The target was a helix-turn-helix transcriptional regulator from Morganella morganii.

Target sequence: MKLKDSELNARIGNKIKEIRTTLDMTEDQLAWEVGASVKDISQYESGIMPIPVDTFFLISRVLNVSVIELLSDYFSNSGSEHTLTH

Starting minibinder sequence: FSRRVLERAERVSKKISPEDAEKMANIMDYHEDEIEYMAESGLYSPEYVRRIERLADAAMEEVFDFLEAKAAREAQ

Backbone model:
């Protein structure tokens, strides 16, 4: 078991779900956009399955966010999710 | 990763907390492992692999910018 990979996967998955729901996009819609199954999206968002790197970049493009936006909560002071409003 | 990215990673790691440096390294390992898998698998064209490599370099530049800004705010 790769504990470090688990935390990274969990943080990325949580952020994907957060942004997707903010855009009122269903898991089914995201799956369609990236060419994945709904099951895959659910597993990525829960952090139980690592996201293939090409899928990771495609998700950032589909959600219209930068890669760092998906990664920032992973770093220390995760309370820094109190990011500046705009 | 390009030589530029690898050299910047070393400089940035000295400016940030040990915890963030480890996490930065974990993100770099994720990209390197995935790209190596793609290249060795024979399932992806070299052009596609190079595109993913360029995206990984760009992603790390964003990570570096974020971490340097974070460290600068903490120093103020």
């Amino acid at each position: 078991m790769k504990l470090k990979d688990s935390e990274l996967n969990a943080r990325i998955g949580n952020k994907i779900k957060e942004i997707r729901t903010t855009l009122d996009m269903t898991e089914d819609q995201l799956a369609w956009e990236v060419g994945a199954s709904v099951k895959d999206i659910s597993q990525y968002e829960s952090g139980i399955m690592p996201i293939p790197v090409d899928t990771f970049f495609l998700i950032s493009r589909v959600l219209n966010v930068s890669v760092i936006e998906l990664l920032s909560d992973y770093f220390s002071n995760s309370g820094s999710e109190h990011t500046l409003t705009h | 990763f390009s030589r530029r990215v690898l050299e910047r990673a070393e400089r940035v790691s000295k400016k940030i907390s040990p915890e963030d440096a480890e996490k930065m390294a974990n993100i770099m390992d994720y990209h390197e492992d995935e790209i190596e898998y793609m290249a060795e698998s024979g399932l992806y064209s070299p052009e596609y692999v190079r595109r993913i490599e360029r995206l990984a370099d760009a992603a790390m530049e964003e990570v570096f910018d974020f971490l340097e800004a974070k460290a600068a705010r903490e120093a103020q």

All structures and changes in binding described here were computed predictions, not measurements.

The first mutant combined Glu22Lys and Ala59Phe in the binder. Glu22 had formed a salt bridge with target Lys4, and Ala59 had touched target Phe57 and Val67. Predicted stability was about unchanged, and the starting design was retained. Phe59 additionally reached target Val53, Phe56 and Leu71, but the binder shifted and its residues 20 and 22 lost contacts, perhaps offsetting the extra packing.

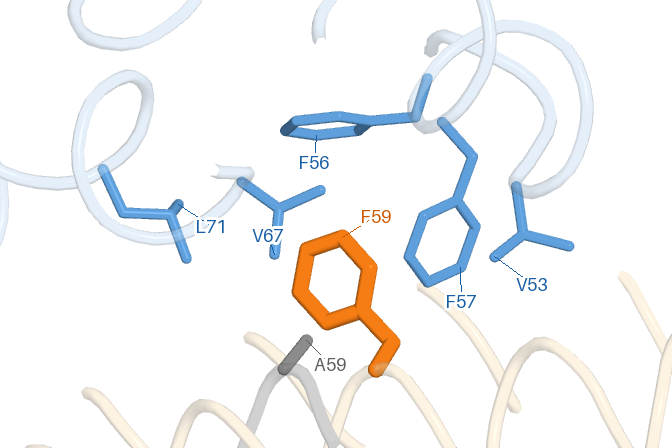
Ala59Phe, with the old side chain in gray, the new in orange, and target Val53, Phe56, Phe57, Val67 and Leu71 in blue. Throughout, dashed lines are the polar contacts of just the one model drawn; the text follows the consensus of the predictions, so the two can differ.

Lys23Ile was paired with Val63Tyr. Lys23 had formed a salt bridge with target Glu7, hydrogen-bonded to the target's Tyr74 backbone and lain against Tyr74 and Phe75; Val63 had met target Ile68 and Phe75. The pair was predicted to destabilize the complex greatly. The binder could not be placed reliably, so lost polar bonds and crowding were only possible explanations.

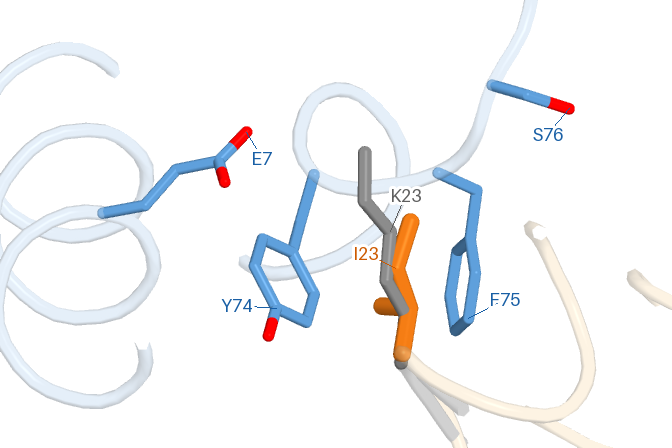
Lys23Ile, overlaid on the earlier pose, with target Glu7, Tyr74 and Phe75.

Ile52Met and Ala56Ser changed an isoleucine touching target Val53, Asp54 and Phe57 and an alanine grazing that phenylalanine. Little change in stability was predicted. Met52 kept only the Asp54 contact and Ser56 remained marginal, suggesting some tolerance here.

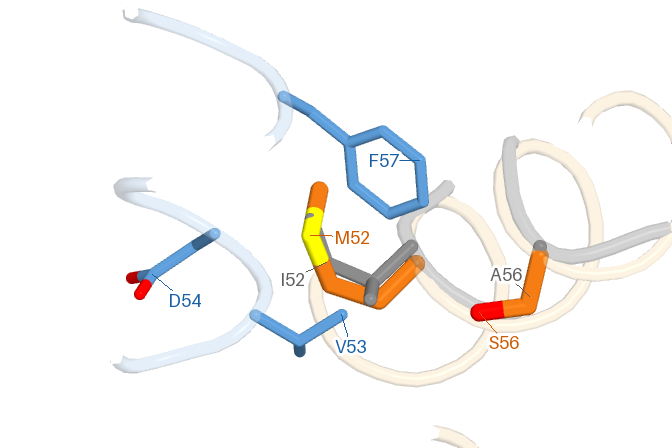
Ile52Met and Ala56Ser beside target Val53, Asp54 and Phe57.

Glu22Leu and Ala59Leu replaced the partner of target Lys4 and the alanine against target Phe57 and Val67. The modelled complex was about as stable as before. The binder shifted and lost the salt bridge, while Leu59 gained target Phe56; again, contacts seemed merely to be traded.

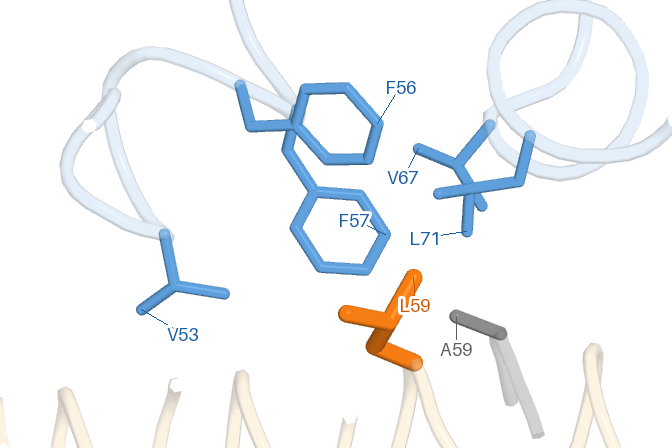
Ala59Leu among target Phe56, Phe57 and Val67.

Glu62Leu came with Leu67Met. Glu62 had hydrogen-bonded to the backbone of target Val67 and Ile68, and binder Leu67 had touched target Phe75. Strong destabilization was predicted. Both new residues still touched those partners, but the binder moved and its Asp20 lost bonds to target Ser76. Leucine's side chain cannot accept hydrogen bonds, which probably contributed.

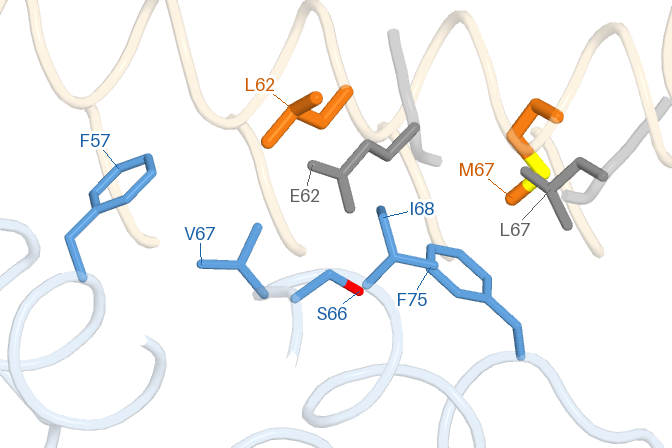
Glu62Leu and Leu67Met with target Val67, Ile68 and Phe75.

Glu34Gly and Leu55Asp altered a glutamate bonded to the target's Val53 backbone and a leucine resting on target Phe57. Together they were predicted to stabilize the complex, and this mutant became the best design so far. Asp55 kept the Phe57 contact and formed a salt bridge with target Arg61. Gly34 hardly reached the target, while binder Tyr30 gained target Phe56. Either charge pairing or repacking could have helped.

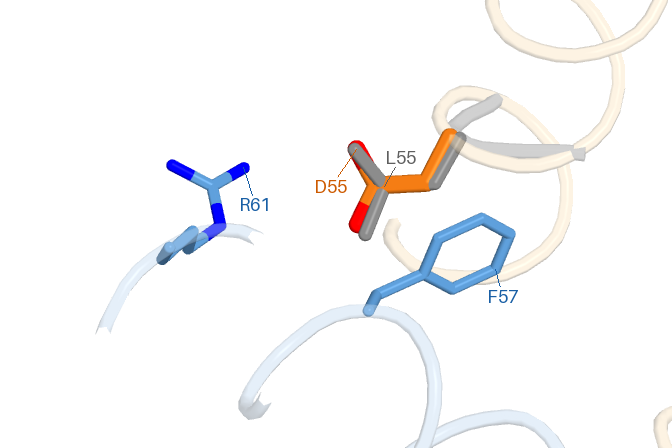
Leu55Asp beside target Phe57 and Arg61.

On this background, Lys23Phe and His31Trp replaced the lysine paired with target Glu7 and a histidine against target Val53 and Phe57. The prediction was a less stable complex. Trp31 added target Phe56 and Leu71, and Phe23 lay against target Tyr74, Phe75 and Asn77, but losing the lysine's polar bonds may have outweighed this packing.

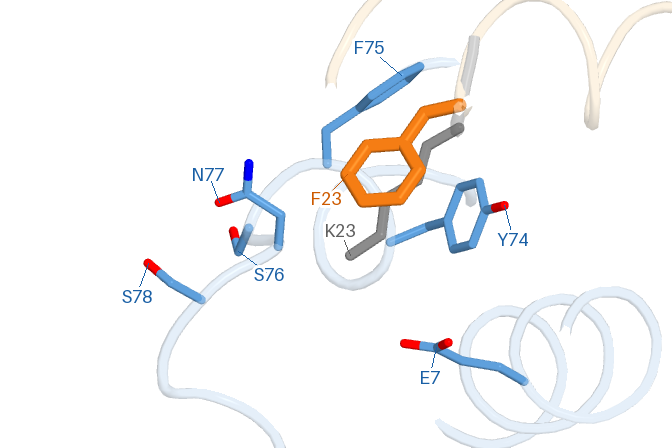
Lys23Phe with target Glu7, Tyr74, Phe75 and Asn77.

Lys23Glu reversed the charge facing target Glu7, while Phe66Tyr added a hydroxyl to a ring touching target Ile68, Ser72 and Phe75. These mutations were predicted to destabilize the complex. Tyr66 kept its neighbors, whereas Glu23 lost the salt bridge and backbone bond and was plausibly repelled by Glu7.

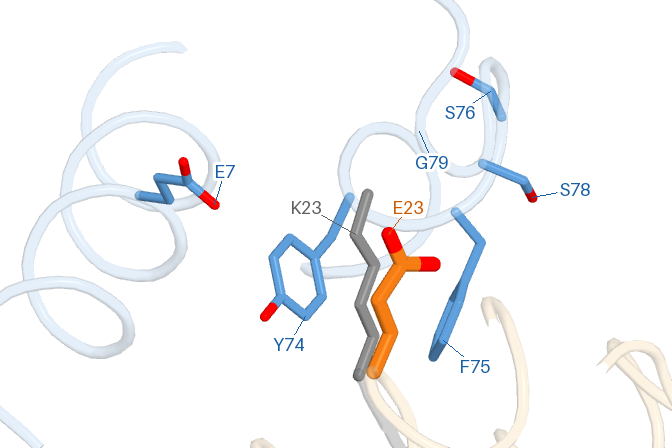
Lys23Glu near target Glu7, Tyr74 and Phe75.

Glu19Phe and Asn26Phe followed. Glu19 had brushed target Ser76, and Asn26 had hydrogen-bonded to target Lys4 and Tyr74. Predicted stability fell. Phe19 found no steady partner and Phe26 touched only target Asp5, apparently a poor exchange for the asparagine's bonds.

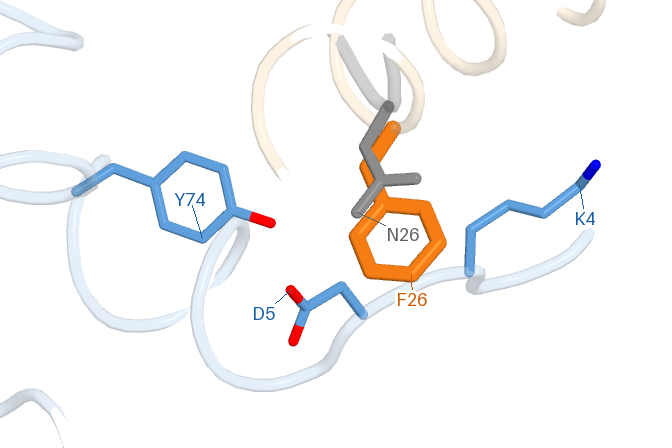
Asn26Phe with target Lys4, Asp5 and Tyr74.

Glu19Leu and Ala56Pro changed residues in faint contact with target Ser76 and Phe57, respectively. They were predicted to destabilize the complex severely, and no dependable binding arrangement emerged. Proline lacks a backbone amide hydrogen and may have disrupted the binder's third helix.

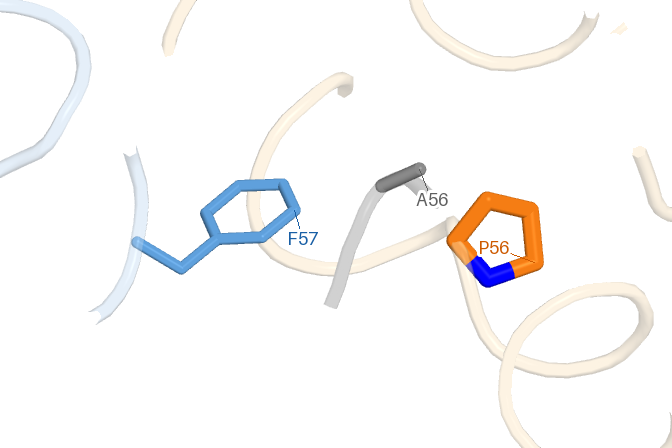
Ala56Pro, superimposed on the earlier pose, beside target Phe57.

Phe66Tyr was then combined with Lys70Phe. Phe66 had lain against target Ile68, Ser72 and Phe75, while Lys70 had skimmed target Phe75 and Asn77. The modelled complex was destabilized. Tyr66 preserved the ring's contacts and Phe70 made no lasting ones, leaving no clear explanation.

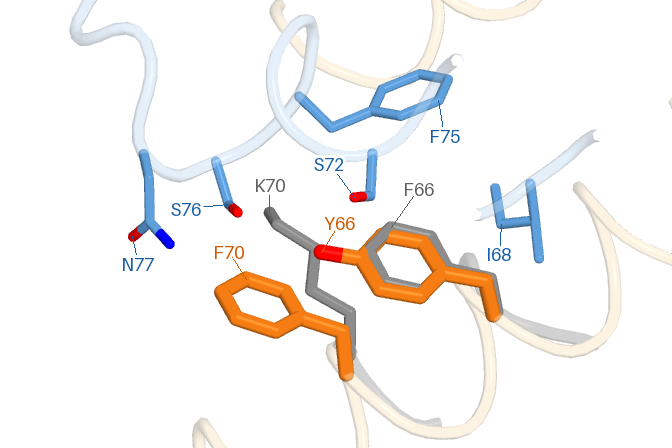
Phe66Tyr and Lys70Phe with target Ile68, Ser72, Phe75 and Asn77.

Asp55Tyr and Glu62Gln neutralized the acids bonded to target Arg61 and to the target's Val67 and Ile68 backbone. Computed stability hardly moved. Gln62 maintained the backbone bonds, suggesting that hydrogen bonding mattered more there than charge. Tyr55 stayed on target Phe57 without the salt bridge, casting doubt on that bridge as the sole source of the earlier gain.

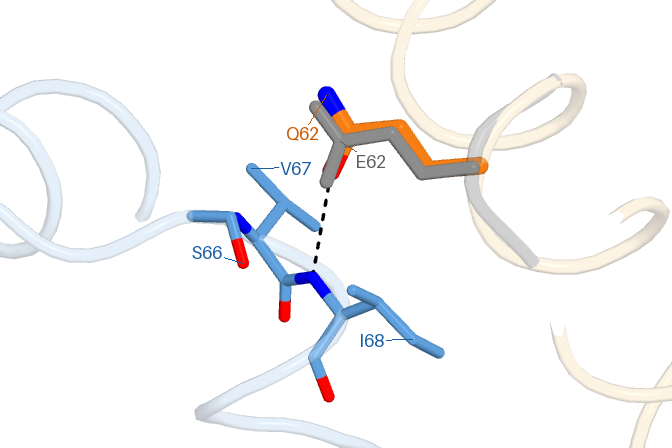
Glu62Gln beside target Ser66, Val67 and Ile68.

Glu19Gln and Arg51Ala replaced a glutamate grazing target Ser76 and an arginine near the like-charged target Arg61. The predicted effect was neutral. Gln19 remained peripheral and Ala51 had no steady contact, so any repulsion relieved was probably minor.

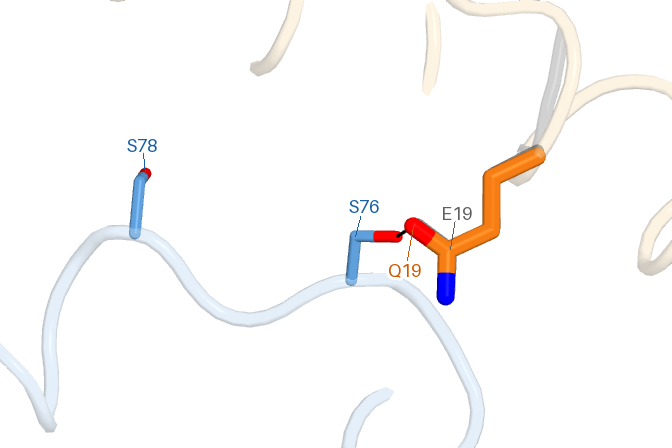
Glu19Gln near target Ser76 and Ser78.

Lys23Gln and Leu67Phe changed the partner of target Glu7 and a leucine against target Phe75. A large destabilization was predicted. Gln23 kept the bond to the target's Tyr74 backbone but lost Glu7 and Phe75, while binder Phe67 still touched Phe75. The missing charge, the bulkier ring or both may have been responsible.

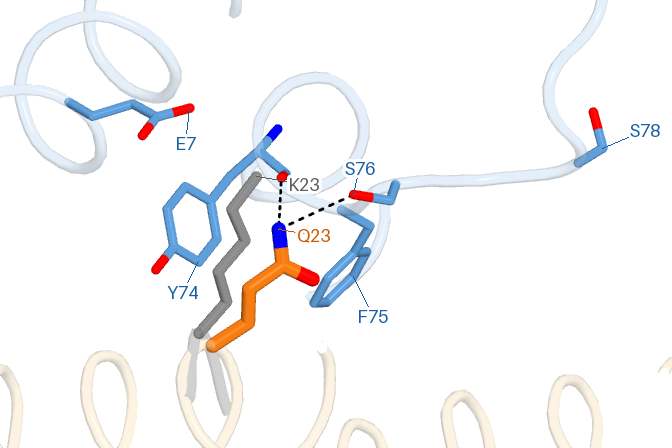
Lys23Gln with target Glu7, Tyr74 and Phe75.

Lys23Tyr and Tyr30Val altered the same salt-bridging lysine and a tyrosine that bonded to the target's Ile51 backbone and covered its Val53 and Phe56. Predicted stability dropped sharply. The binder's placement was too uncertain to assign contacts, though its second helix had plausibly lost two anchors.

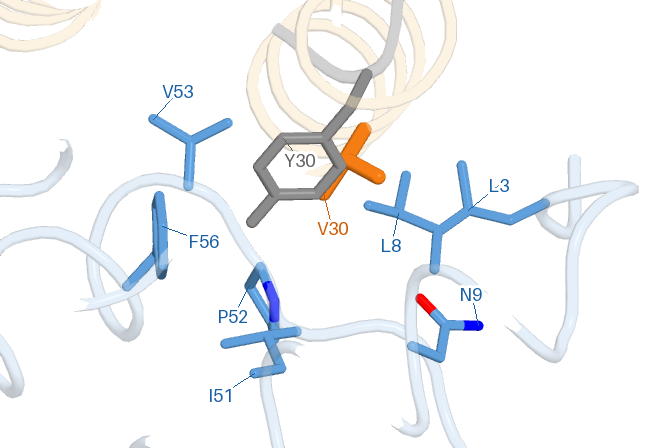
Tyr30Val, overlaid on the earlier pose, with target Ile51, Val53 and Phe56.

Phe1Leu and His31Phe replaced a terminal residue without steady target contact and the histidine against target Val53 and Phe57. This mutant was predicted to stabilize the complex greatly and became the best design so far. Phe31 kept both neighbors and added target Phe56, while binder Glu74 gained a hydrogen bond to target Ser78. Since Leu1 remained unengaged, a nonpolar ring suiting this hydrophobic patch was the likelier cause, although neither mutation was tested alone.

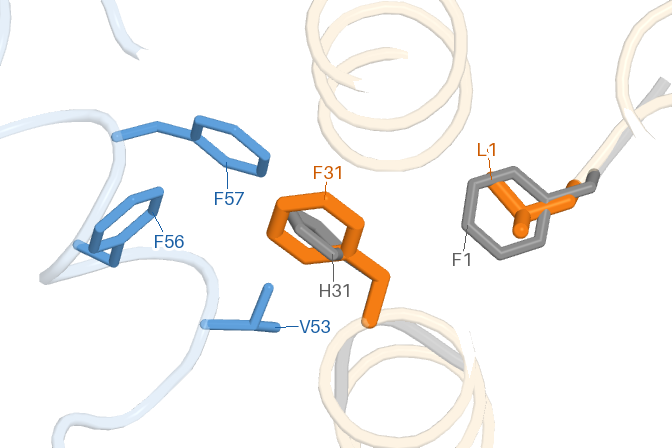
His31Phe and Phe1Leu, with target Val53, Phe56 and Phe57.

Tyr30Pro and Glu74Asp changed the residues bonded to the target's Ile51 backbone and Ser78, respectively. The pair was predicted to destabilize the complex. Neither replacement held a steady contact: proline lacked the ring and hydroxyl, and aspartate was probably too short.

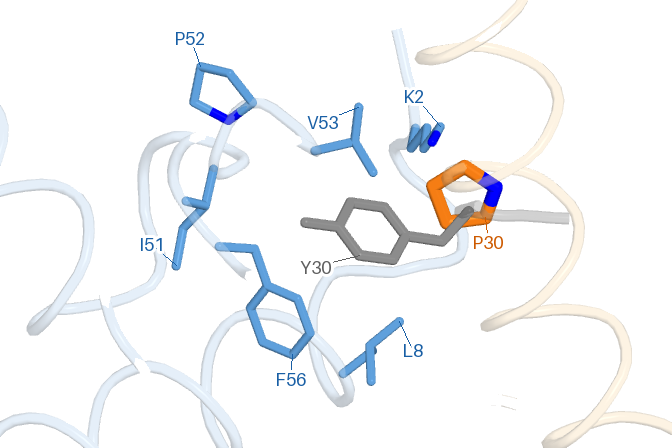
Tyr30Pro beside target Ile51, Val53 and Phe56.

The best design overall carried Phe1Leu, His31Phe, Glu34Gly and Leu55Asp. Its interface was confidently modelled, and its complex was predicted to be far more stable than the starting one.

Final sequence: LSRRVLERAERVSKKISPEDAEKMANIMDYFEDGIEYMAESGLYSPEYVRRIERDADAAMEEVFDFLEAKAAREAQ

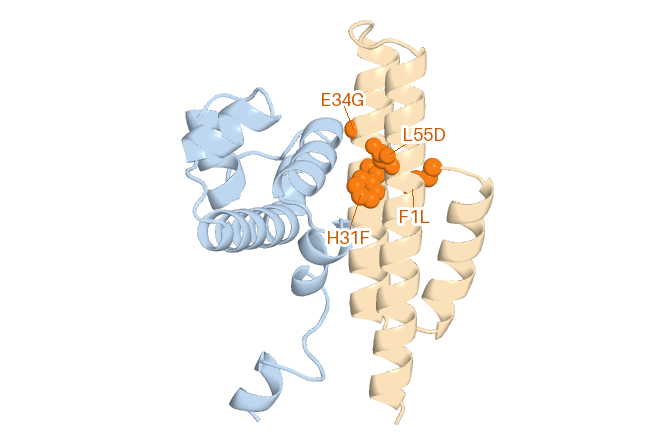
The final complex, with the target in pale blue, the binder in pale orange and the mutated side chains as orange spheres.

The predictions favored a binder that covered the target's hydrophobic surface: Phe31 against target Val53, Phe56 and Phe57, and the binder's nonpolar Ile27, Val63, Phe66 and Leu67 around target Phe75. Around this core they favored specific polar partners, namely Lys23 for target Glu7 and Tyr74, Asn26 for target Tyr74, Tyr30 for the target's Ile51 backbone, Asp20 for target Ser76, and glutamate or glutamine at 62 for the target's Val67 and Ile68 backbone. Binder Gly34 and Asp55 were favored as a pair, while positions 22, 51, 52 and 59 tolerated the changes tried. Because every mutation had a companion, individual roles remained inferences. With that limit, the predictions argued against replacing binder Lys23 or Tyr30, exchanging the hydrogen bonds at 26 or 62 for nonpolar bulk, altering the residues at 63, 66 and 67, or placing proline in the interface helices.